# Tuning a minibinder against an actinomycete cupin

The target is a cupin from Actinomycetes, possibly a single domain of a larger protein. Its binding site consists of β-strands bearing aromatic and aliphatic side chains, bordered by charged residues and an acidic loop.

Target sequence: MLAACPDTEGRGDDWRWSIRRVGNEPWQVHVEADPQHVVADHSVVREPGERDLLREPGEELVVVAVKGQHLVQDASGPWHRWLEPGDVFVVEGEESEHLVLTASGSGEASVIRLRPTGRDPLRWVP

Starting minibinder, 71 residues: EKVIYEKDTEDYYILFYEEDGNYKLIIEGPPDNAGVEREAREVLSKYLSPEKAEEVMRKAKRFYLFRRLSQ

Predicted complex (target, then binder):
Amino acid sequence: MLAACPDTEGRGDDWRWSIRRVGNEPWQVHVEADPQHVVADHSVVREPGERDLLREPGEELVVVAVKGQHLVQDASGPWHRWLEPGDVFVVEGEESEHLVLTASGSGEASVIRLRPTGRDPLRWVP
Amino acid sequence: EKVIYEKDTEDYYILFYEEDGNYKLIIEGPPDNAGVEREAREVLSKYLSPEKAEEVMRKAKRFYLFRRLSQ
Repeated sequence: MLAACPDTEGRGDDWRWSIRRVGNEPWQVHVEADPQHVVADHSVVREPGERDLLREPGEELVVVAVKGQHLVQDASGPWHRWLEPGDVFVVEGEESEHLVLTASGSGEASVIRLRPTGRDPLRWVP
Repeated sequence: EKVIYEKDTEDYYILFYEEDGNYKLIIEGPPDNAGVEREAREVLSKYLSPEKAEEVMRKAKRFYLFRRLSQ
């Protein structure tokens, strides 16, 4: 068996996140960042119900549905998206945002936050 | 809030709207998609000066949804 590759990933010059699943194991979430250029935070949400997610200006906010279905919605705006296990949702932009993450039952989500240490914004690499 | 333009496709989403006297833009699509960016700029140019359109583009909320492909 060849080494497993990530099922989904996002990459920049100084940061990378990925998810993968090997066999019947739970989805694995991995985050790497060069701390001189990017501050990375990874937290896990397991409680059912609603949780506020406040995204800071310039921050890349990544939500991974690890188990169960989740709803991500704009707290004061016009949109929402449903996430199935293995889906990844990313939000970025110069202005802050208030999102609401809701687990539709027992579940698990990973929340990753990436912030540049300097003034240059985060950049994606193909 | 007042929706000015909305395009919802299976590949991307663009929403241009006015909230509290301010023009706002939401773009959903793959990262670094020049085509989606170009379409959004074309829409804004119908309503805004070049300077204002670039401000709205710069401040746009951008999100990307990666759907797991099942086996």

All structures and binding effects described here are computed rather than measured, and may be mistaken.

In the starting model, the binder's fourth strand pairs with the target through backbone hydrogen bonds, from Arg62, Tyr64 and Phe66 to target Glu92, Val90 and Val88. The binder's second helix meets the acidic loop at target Glu94 and Glu95, while its third strand lies against target Pro78, Trp79 and Arg81.

Each candidate is built on, and compared with, the best design so far, called the template.

## 1. K59Y/K61L

If K59Y/K61L is engineered into this binder, the target is predicted to find it a much looser partner. On the second helix, Lys59 rests against target Glu95, whereas Tyr59 hydrogen-bonds to target Asp74 and touches Trp79. On the fourth strand, Lys61 forms a salt bridge with target Asp74, but Leu61 finds no lasting contact. Removing positive charges beside an acidic surface may be the cost.

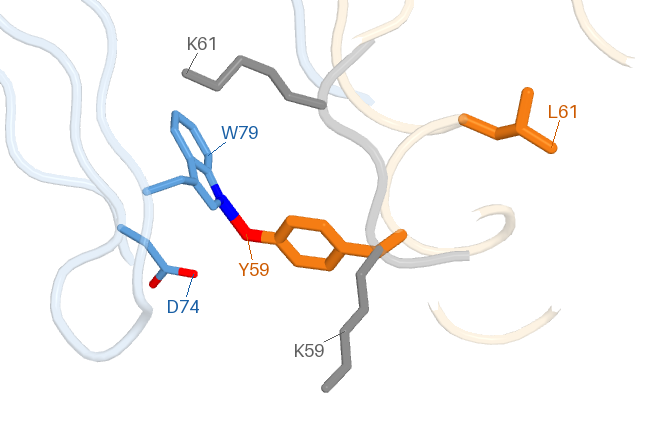
K59Y/K61L near target Asp74 and Trp79, with the old binder laid onto the new pose, old side chains in gray, new ones in orange and target residues in blue. In every panel, a dashed line is a polar contact in that particular model; only those that persist from model to model count as bonds in the text.

## 2. K61D/Y64L

The model says K61D/Y64L weakens the interface with the target. Asp61 puts a negative charge beside target Asp74 and Glu97, where lysine offers a complementary one. Further along the strand, Leu64 keeps the backbone pairing and still touches target Val90 and Trp124, but lacks tyrosine's packing and hydrogen bond with Glu92. Either replacement could be responsible.

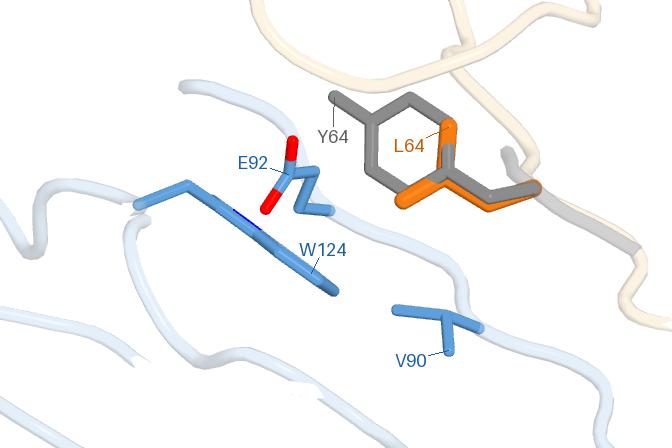
Y64L beside target Val90, Glu92 and Trp124.

## 3. D32F

The D32F variant, set against the template, is computed to be a roughly equivalent binder. Asp32, in a binder loop, only grazes target Trp124, while Phe32 lies against Trp124, Val125 and Pro126. Extra nonpolar contact at this spot brings no clear benefit, and the replacement is not kept.

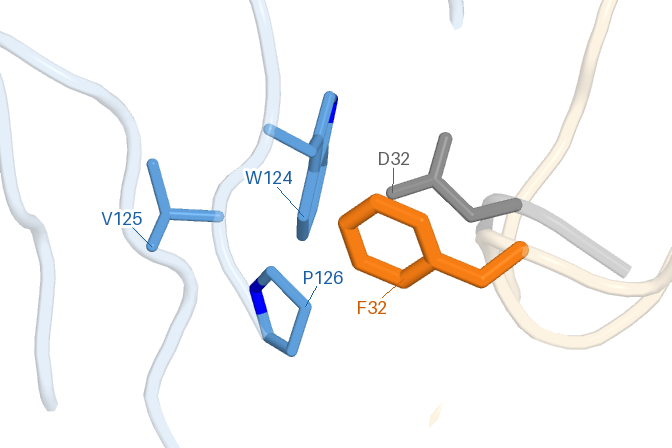
D32F beside target Trp124, Val125 and Pro126.

## 4. K59Y

Given K59Y alone, the binder is expected to bind the target far less readily. Tyr59 still touches target Glu95, but the pose shifts: binder Arg58 loses its packing against target Glu94, and binder Lys61 its salt bridge to Asp74. This replacement is therefore damaging even without K61L, perhaps because the acidic loop favors a positive neighbor.

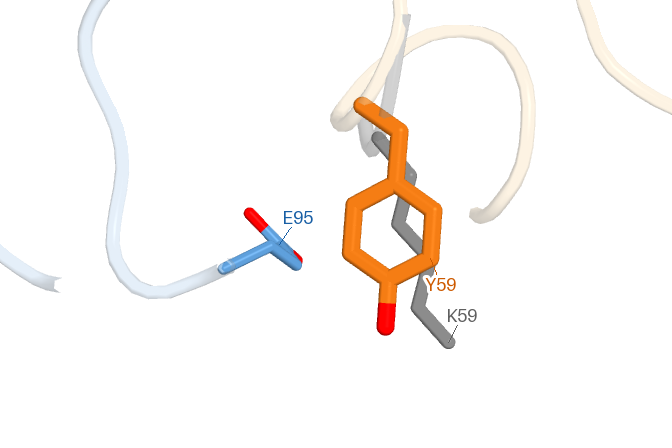
K59Y near target Glu95, with the old binder laid onto the new pose.

## 5. F66N

With F66N built in, the target should find the binder a much looser partner, according to the prediction. Phe66, on the fourth strand, nestles among target Thr8, Trp17, Val88, Val90 and Trp124. Asn66 retains the backbone hydrogen bond to Val88, but its packing shrinks to Thr8. A small polar amide appears unable to cover this largely hydrophobic patch as the ring does.

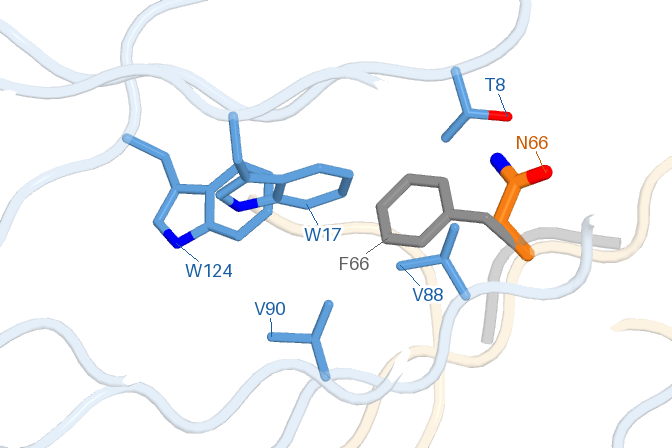
F66N among target Thr8, Trp17, Val88, Val90 and Trp124.

## 6. R62N/Y64S

The model says R62N/Y64S greatly weakens the interface. Asn62 loses the backbone hydrogen bond that Arg62 makes with target Glu92. Ser64 stays paired with target Val90 but gives up all of tyrosine's side-chain contacts with Val90, Glu92 and Trp124. The strand loses both pairing and packing, and their shares of the damage cannot be separated.

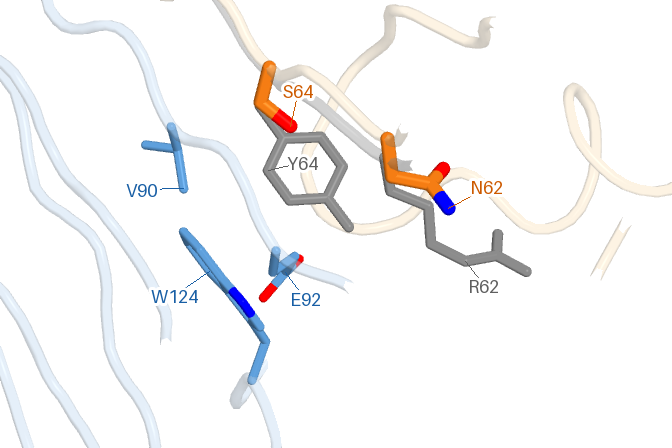
R62N/Y64S beside target Val90, Glu92 and Trp124.

## 7. L15H/K59R

Set against the template, the L15H/K59R variant is predicted to bind about equally well. His15, on the second strand, rests on target Pro78, which Leu15 hardly reaches. Arg59 keeps lysine's contact with target Glu95 and adds a salt bridge to it. The result fits a preference for positive charge at position 59, though neither replacement is carried forward.

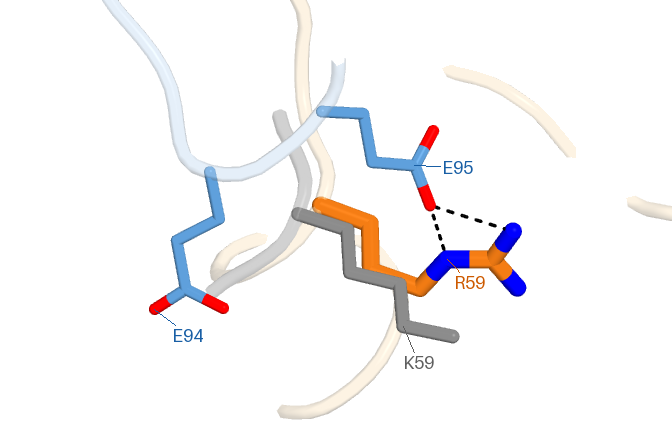
K59R beside target Glu94 and Glu95.

## 8. K61F/R68H

Carrying K61F/R68H, the binder is expected to bind the target much as before. Phe61 gives up the salt bridge to target Asp74 but spreads over Trp79, Val91, Glu97 and Leu99, so packing may compensate for charge. In the loop after the fourth strand, His68 preserves arginine's contacts with target Trp27, Gly86 and Asp87. It loses both a hydrogen bond to the target Pro85 backbone and an unfavorable approach to Arg21. The template stays.

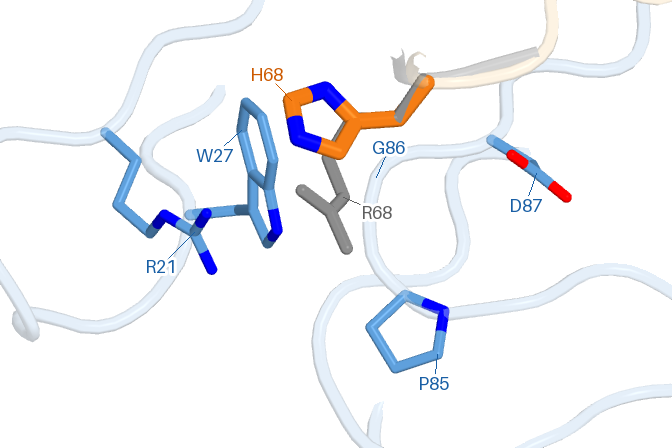
R68H among target Arg21, Trp27, Pro85, Gly86 and Asp87.

## 9. E28D/R67M

If E28D/R67M is introduced, the target is predicted to find the binder a looser partner. On the third strand, the shorter Asp28 maintains the salt bridge with target Arg81 and adds a hydrogen bond to Trp79. The loop residue Met67 loses arginine's salt bridge with target Asp87 and its hydrogen bond to the Trp82 backbone. These losses offer a plausible explanation, but neither replacement is tried alone.

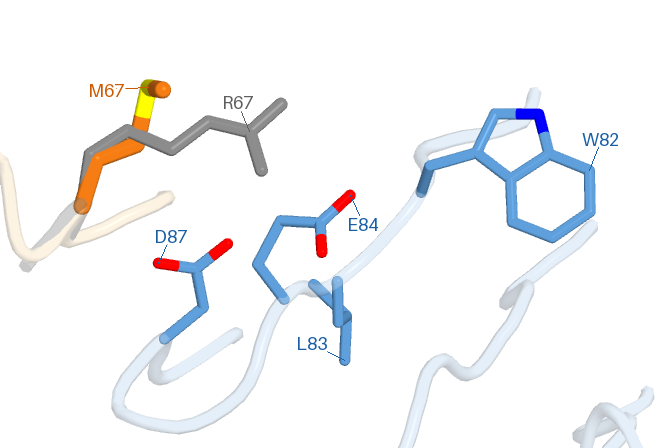
R67M beside target Trp82, Leu83, Glu84 and Asp87.

## 10. K59M/R62A

In the model, K59M/R62A sharply weakens the interface. Met59 still touches target Glu95, and Ala62 keeps the backbone hydrogen bond to target Glu92, so the contacts do not explain the drop. Both replacements remove positive charge near glutamates, which suggests a loss of longer-range attraction.

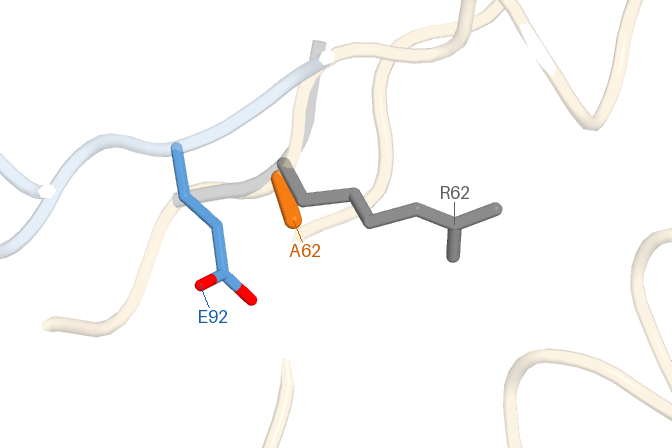
R62A beside target Glu92.

## 11. R58K

The R58K variant is computed to be about as good a binder as the template. Lys58, on the second helix, stays against target Glu94 but does not reproduce arginine's salt bridge. That particular bridge seems dispensable, at least while the side chain remains positive. The template keeps Arg58.

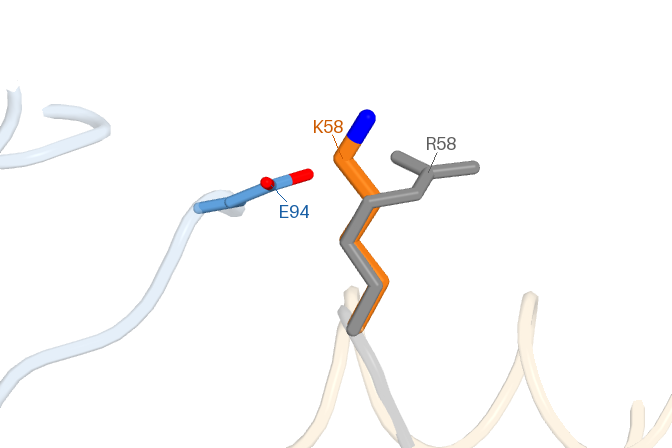
R58K beside target Glu94.

## 12. L15F

With L15F in place, the binder is predicted to bind about as readily as before. The larger ring reaches from the second strand to target Pro78, which leucine only brushes. Aromatic rings often stack well on proline, but this contact brings no clear gain and is not adopted.

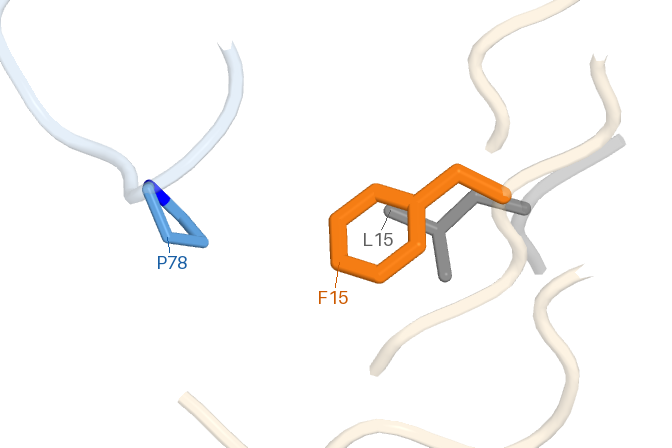
L15F beside target Pro78.

## 13. K59I

If K59I is engineered in, the target is expected to find the binder a far looser partner. Lys59 lies against target Glu95, but the variant cannot be placed reliably, so its contacts are unknown. Isoleucine is branched and uncharged, and the outcome agrees with the other candidates that remove the positive charge here.

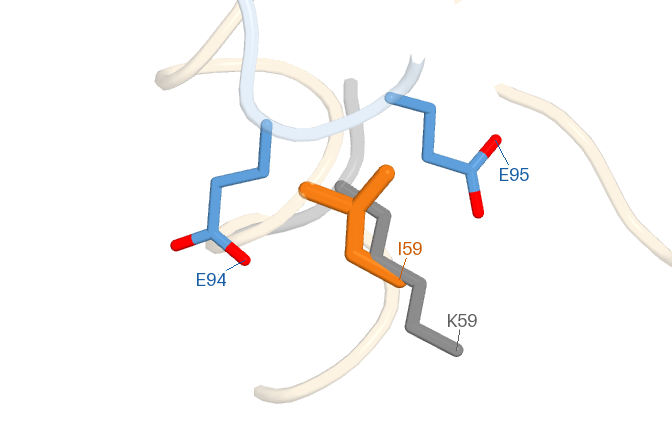
K59I near target Glu94 and Glu95, with the variant laid onto the earlier design's pose.

## 14. L15I

The model says L15I strengthens the interface with the target. Ile15 settles against target Pro78, while binder Arg68 gains contact with target Asp7 and no longer sits close to Arg21. Histidine and phenylalanine also reach Pro78 without a gain, so that contact alone is not the explanation. Isoleucine's β-branched shape may suit the second strand better. This candidate becomes the template.

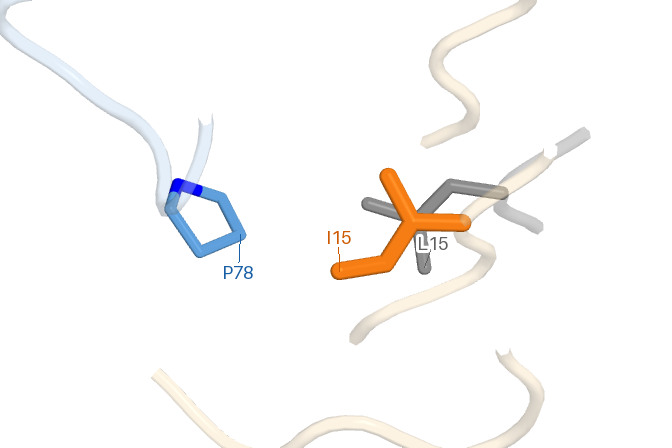
L15I beside target Pro78.

## 15. F63L

The F63L variant, set against the new template, is predicted to be an equivalent binder. Leu63, on the fourth strand, touches target Trp79, Phe89 and Val91 just as phenylalanine does, suggesting that this hydrophobic patch does not require a ring. Elsewhere, binder Glu28 loses a hydrogen bond to target Trp79, and binder Lys59 its contacts with Glu95, at no evident net cost. The template is unchanged.

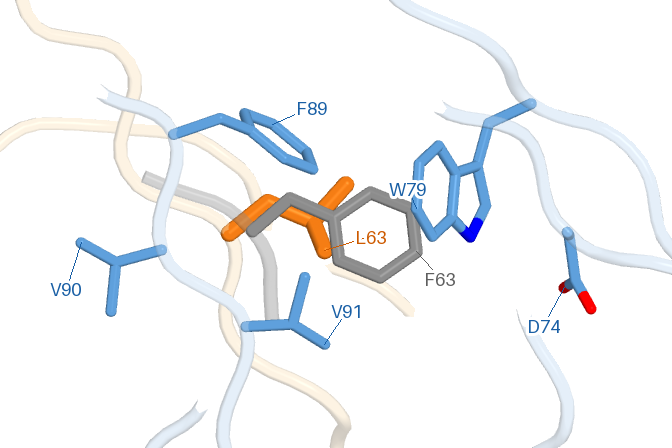
F63L among target Asp74, Trp79, Phe89, Val90 and Val91.

## 16. Y64K/F66R

Given Y64K/F66R, the binder is expected to bind the target far less readily. In the template, these fourth-strand rings cover the patch around target Trp17, Val88, Val90 and Trp124. No dependable arrangement emerges for the variant. Charged side chains probably suit this nonpolar surface poorly, however useful they appear beside the acidic loop.

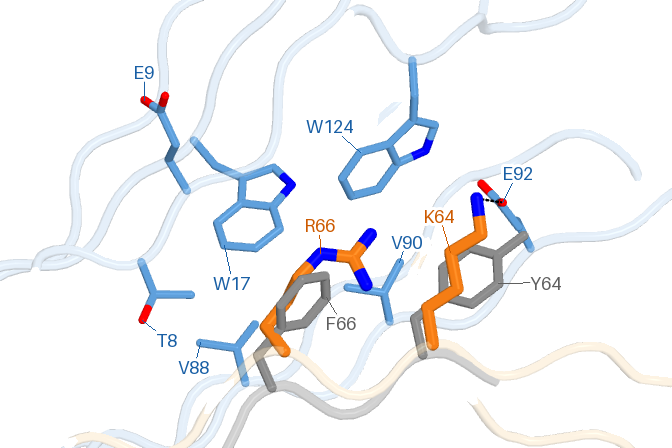
Y64K/F66R with target Thr8, Glu9, Trp17, Val88, Val90, Glu92 and Trp124.

## 17. E1M/F63L

If E1M/F63L is built into the binder, the target is predicted to find it a tighter partner. At the binder's N-terminus, Met1 touches target Pro78 as glutamate does, and Leu63 again preserves the contacts with target Trp79, Phe89 and Val91. Binder Lys61 gains a salt bridge to target Glu97, although binder Leu65 parts from Arg81.

Because F63L alone is neutral on the same template, the gain points to E1M, by itself or together with Leu63. An uncharged, nonpolar side chain may be a better neighbor for proline. Both replacements join L15I in the template.

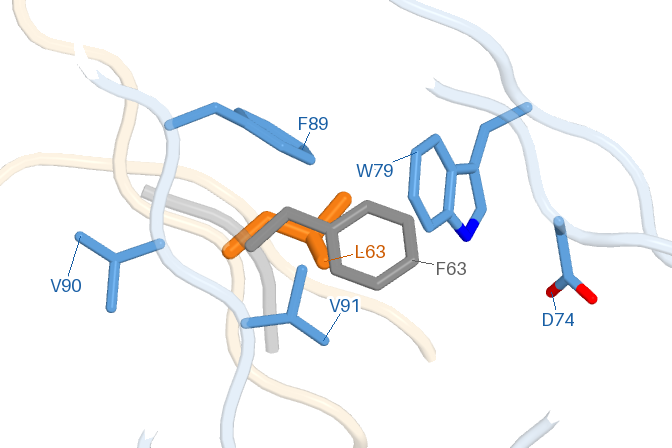
F63L with target Asp74, Trp79, Phe89, Val90 and Val91.

## 18. K61V

According to the model, K61V severely weakens the interface. The template's Lys61 forms salt bridges with target Asp74 and Glu97 and lies along Trp79 and Val91. The valine variant yields no trustworthy placement. It plausibly lacks both the charge of lysine and the reach of phenylalanine, which is tolerated in candidate 8. Lys61 stays.

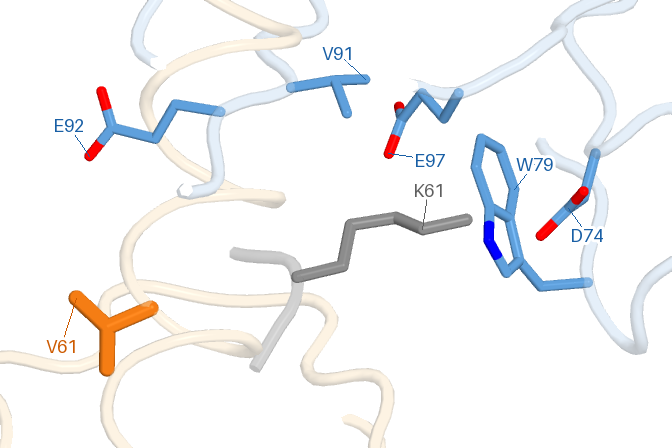
K61V near target Asp74, Trp79, Val91, Glu92 and Glu97, with the variant laid onto the earlier design's pose.

## 19. E19R/I26V

The E19R/I26V variant, set against the template, is computed to be a stronger binder. On the second strand, Glu19 scarcely meets target Ser76, whereas Arg19 lies against it and hydrogen-bonds to its backbone. On the third strand, the smaller Val26 keeps target Trp79 but lets go of Pro78. Binder Lys24 also gains a salt bridge to target Glu95, and binder Lys59 a contact with Glu94. The charge reversal may suit this acidic region, but neither replacement is tested alone. Both are kept.

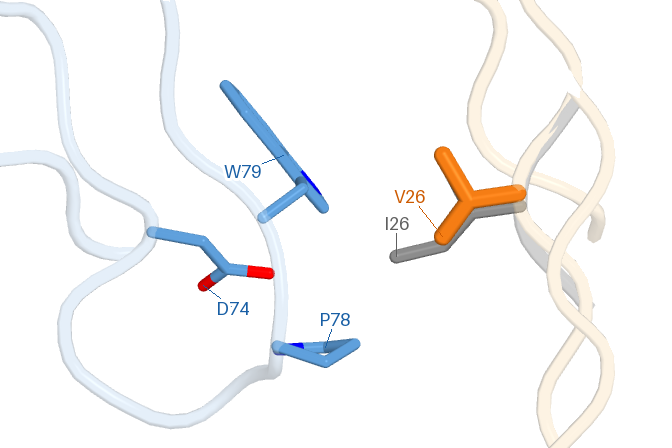
I26V beside target Asp74, Pro78 and Trp79.

## The resulting design

The best design is candidate 19, which carries E1M/L15I/E19R/I26V/F63L. It is predicted to bind far better than the starting design, and its interface is modelled with confidence.

Final sequence: MKVIYEKDTEDYYIIFYERDGNYKLVIEGPPDNAGVEREAREVLSKYLSPEKAEEVMRKAKRLYLFRRLSQ

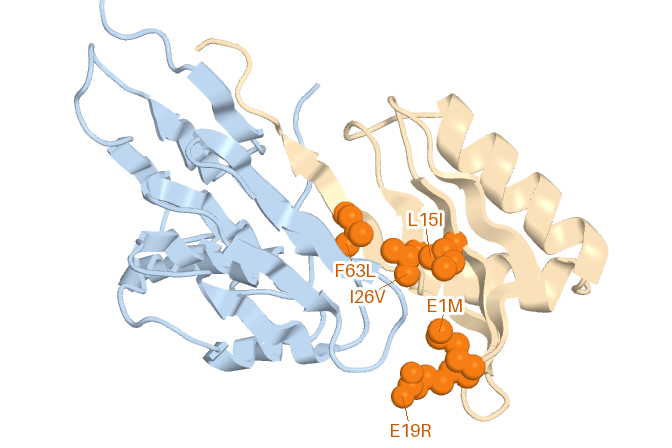
The whole final complex, with the target in pale blue, the binder in pale orange and side chains that differ from the start as orange spheres.

## What this target wants from a binder

The predictions favor a strand that pairs with the backbone of target Val88, Val90 and Glu92 and covers the nonpolar surfaces on either side. Binder Phe66 has the clearest support as an anchor, against target Trp17, Val88 and Trp124. Tyr64 also appears valuable, although it is only ever replaced alongside another residue. Position 63 accepts leucine or phenylalanine.

Around this core, the predictions favor positive side chains facing the target's acids: lysine or arginine at binder positions 58 and 59 beside Glu94 and Glu95, and probably Arg67 beside Asp87. Position 61 suits lysine, with a large ring as a possible alternative. Near target Ser76, Pro78 and Trp79, the favored binder has Ile15, Met1 and the pair Arg19 and Val26.

The changes to avoid are an uncharged residue at position 59, a short or acidic one at 61, and small polar or charged residues in place of the rings at 64 and 66. Adding a ring at position 15 or 32 makes more contact but brings no predicted gain in binding.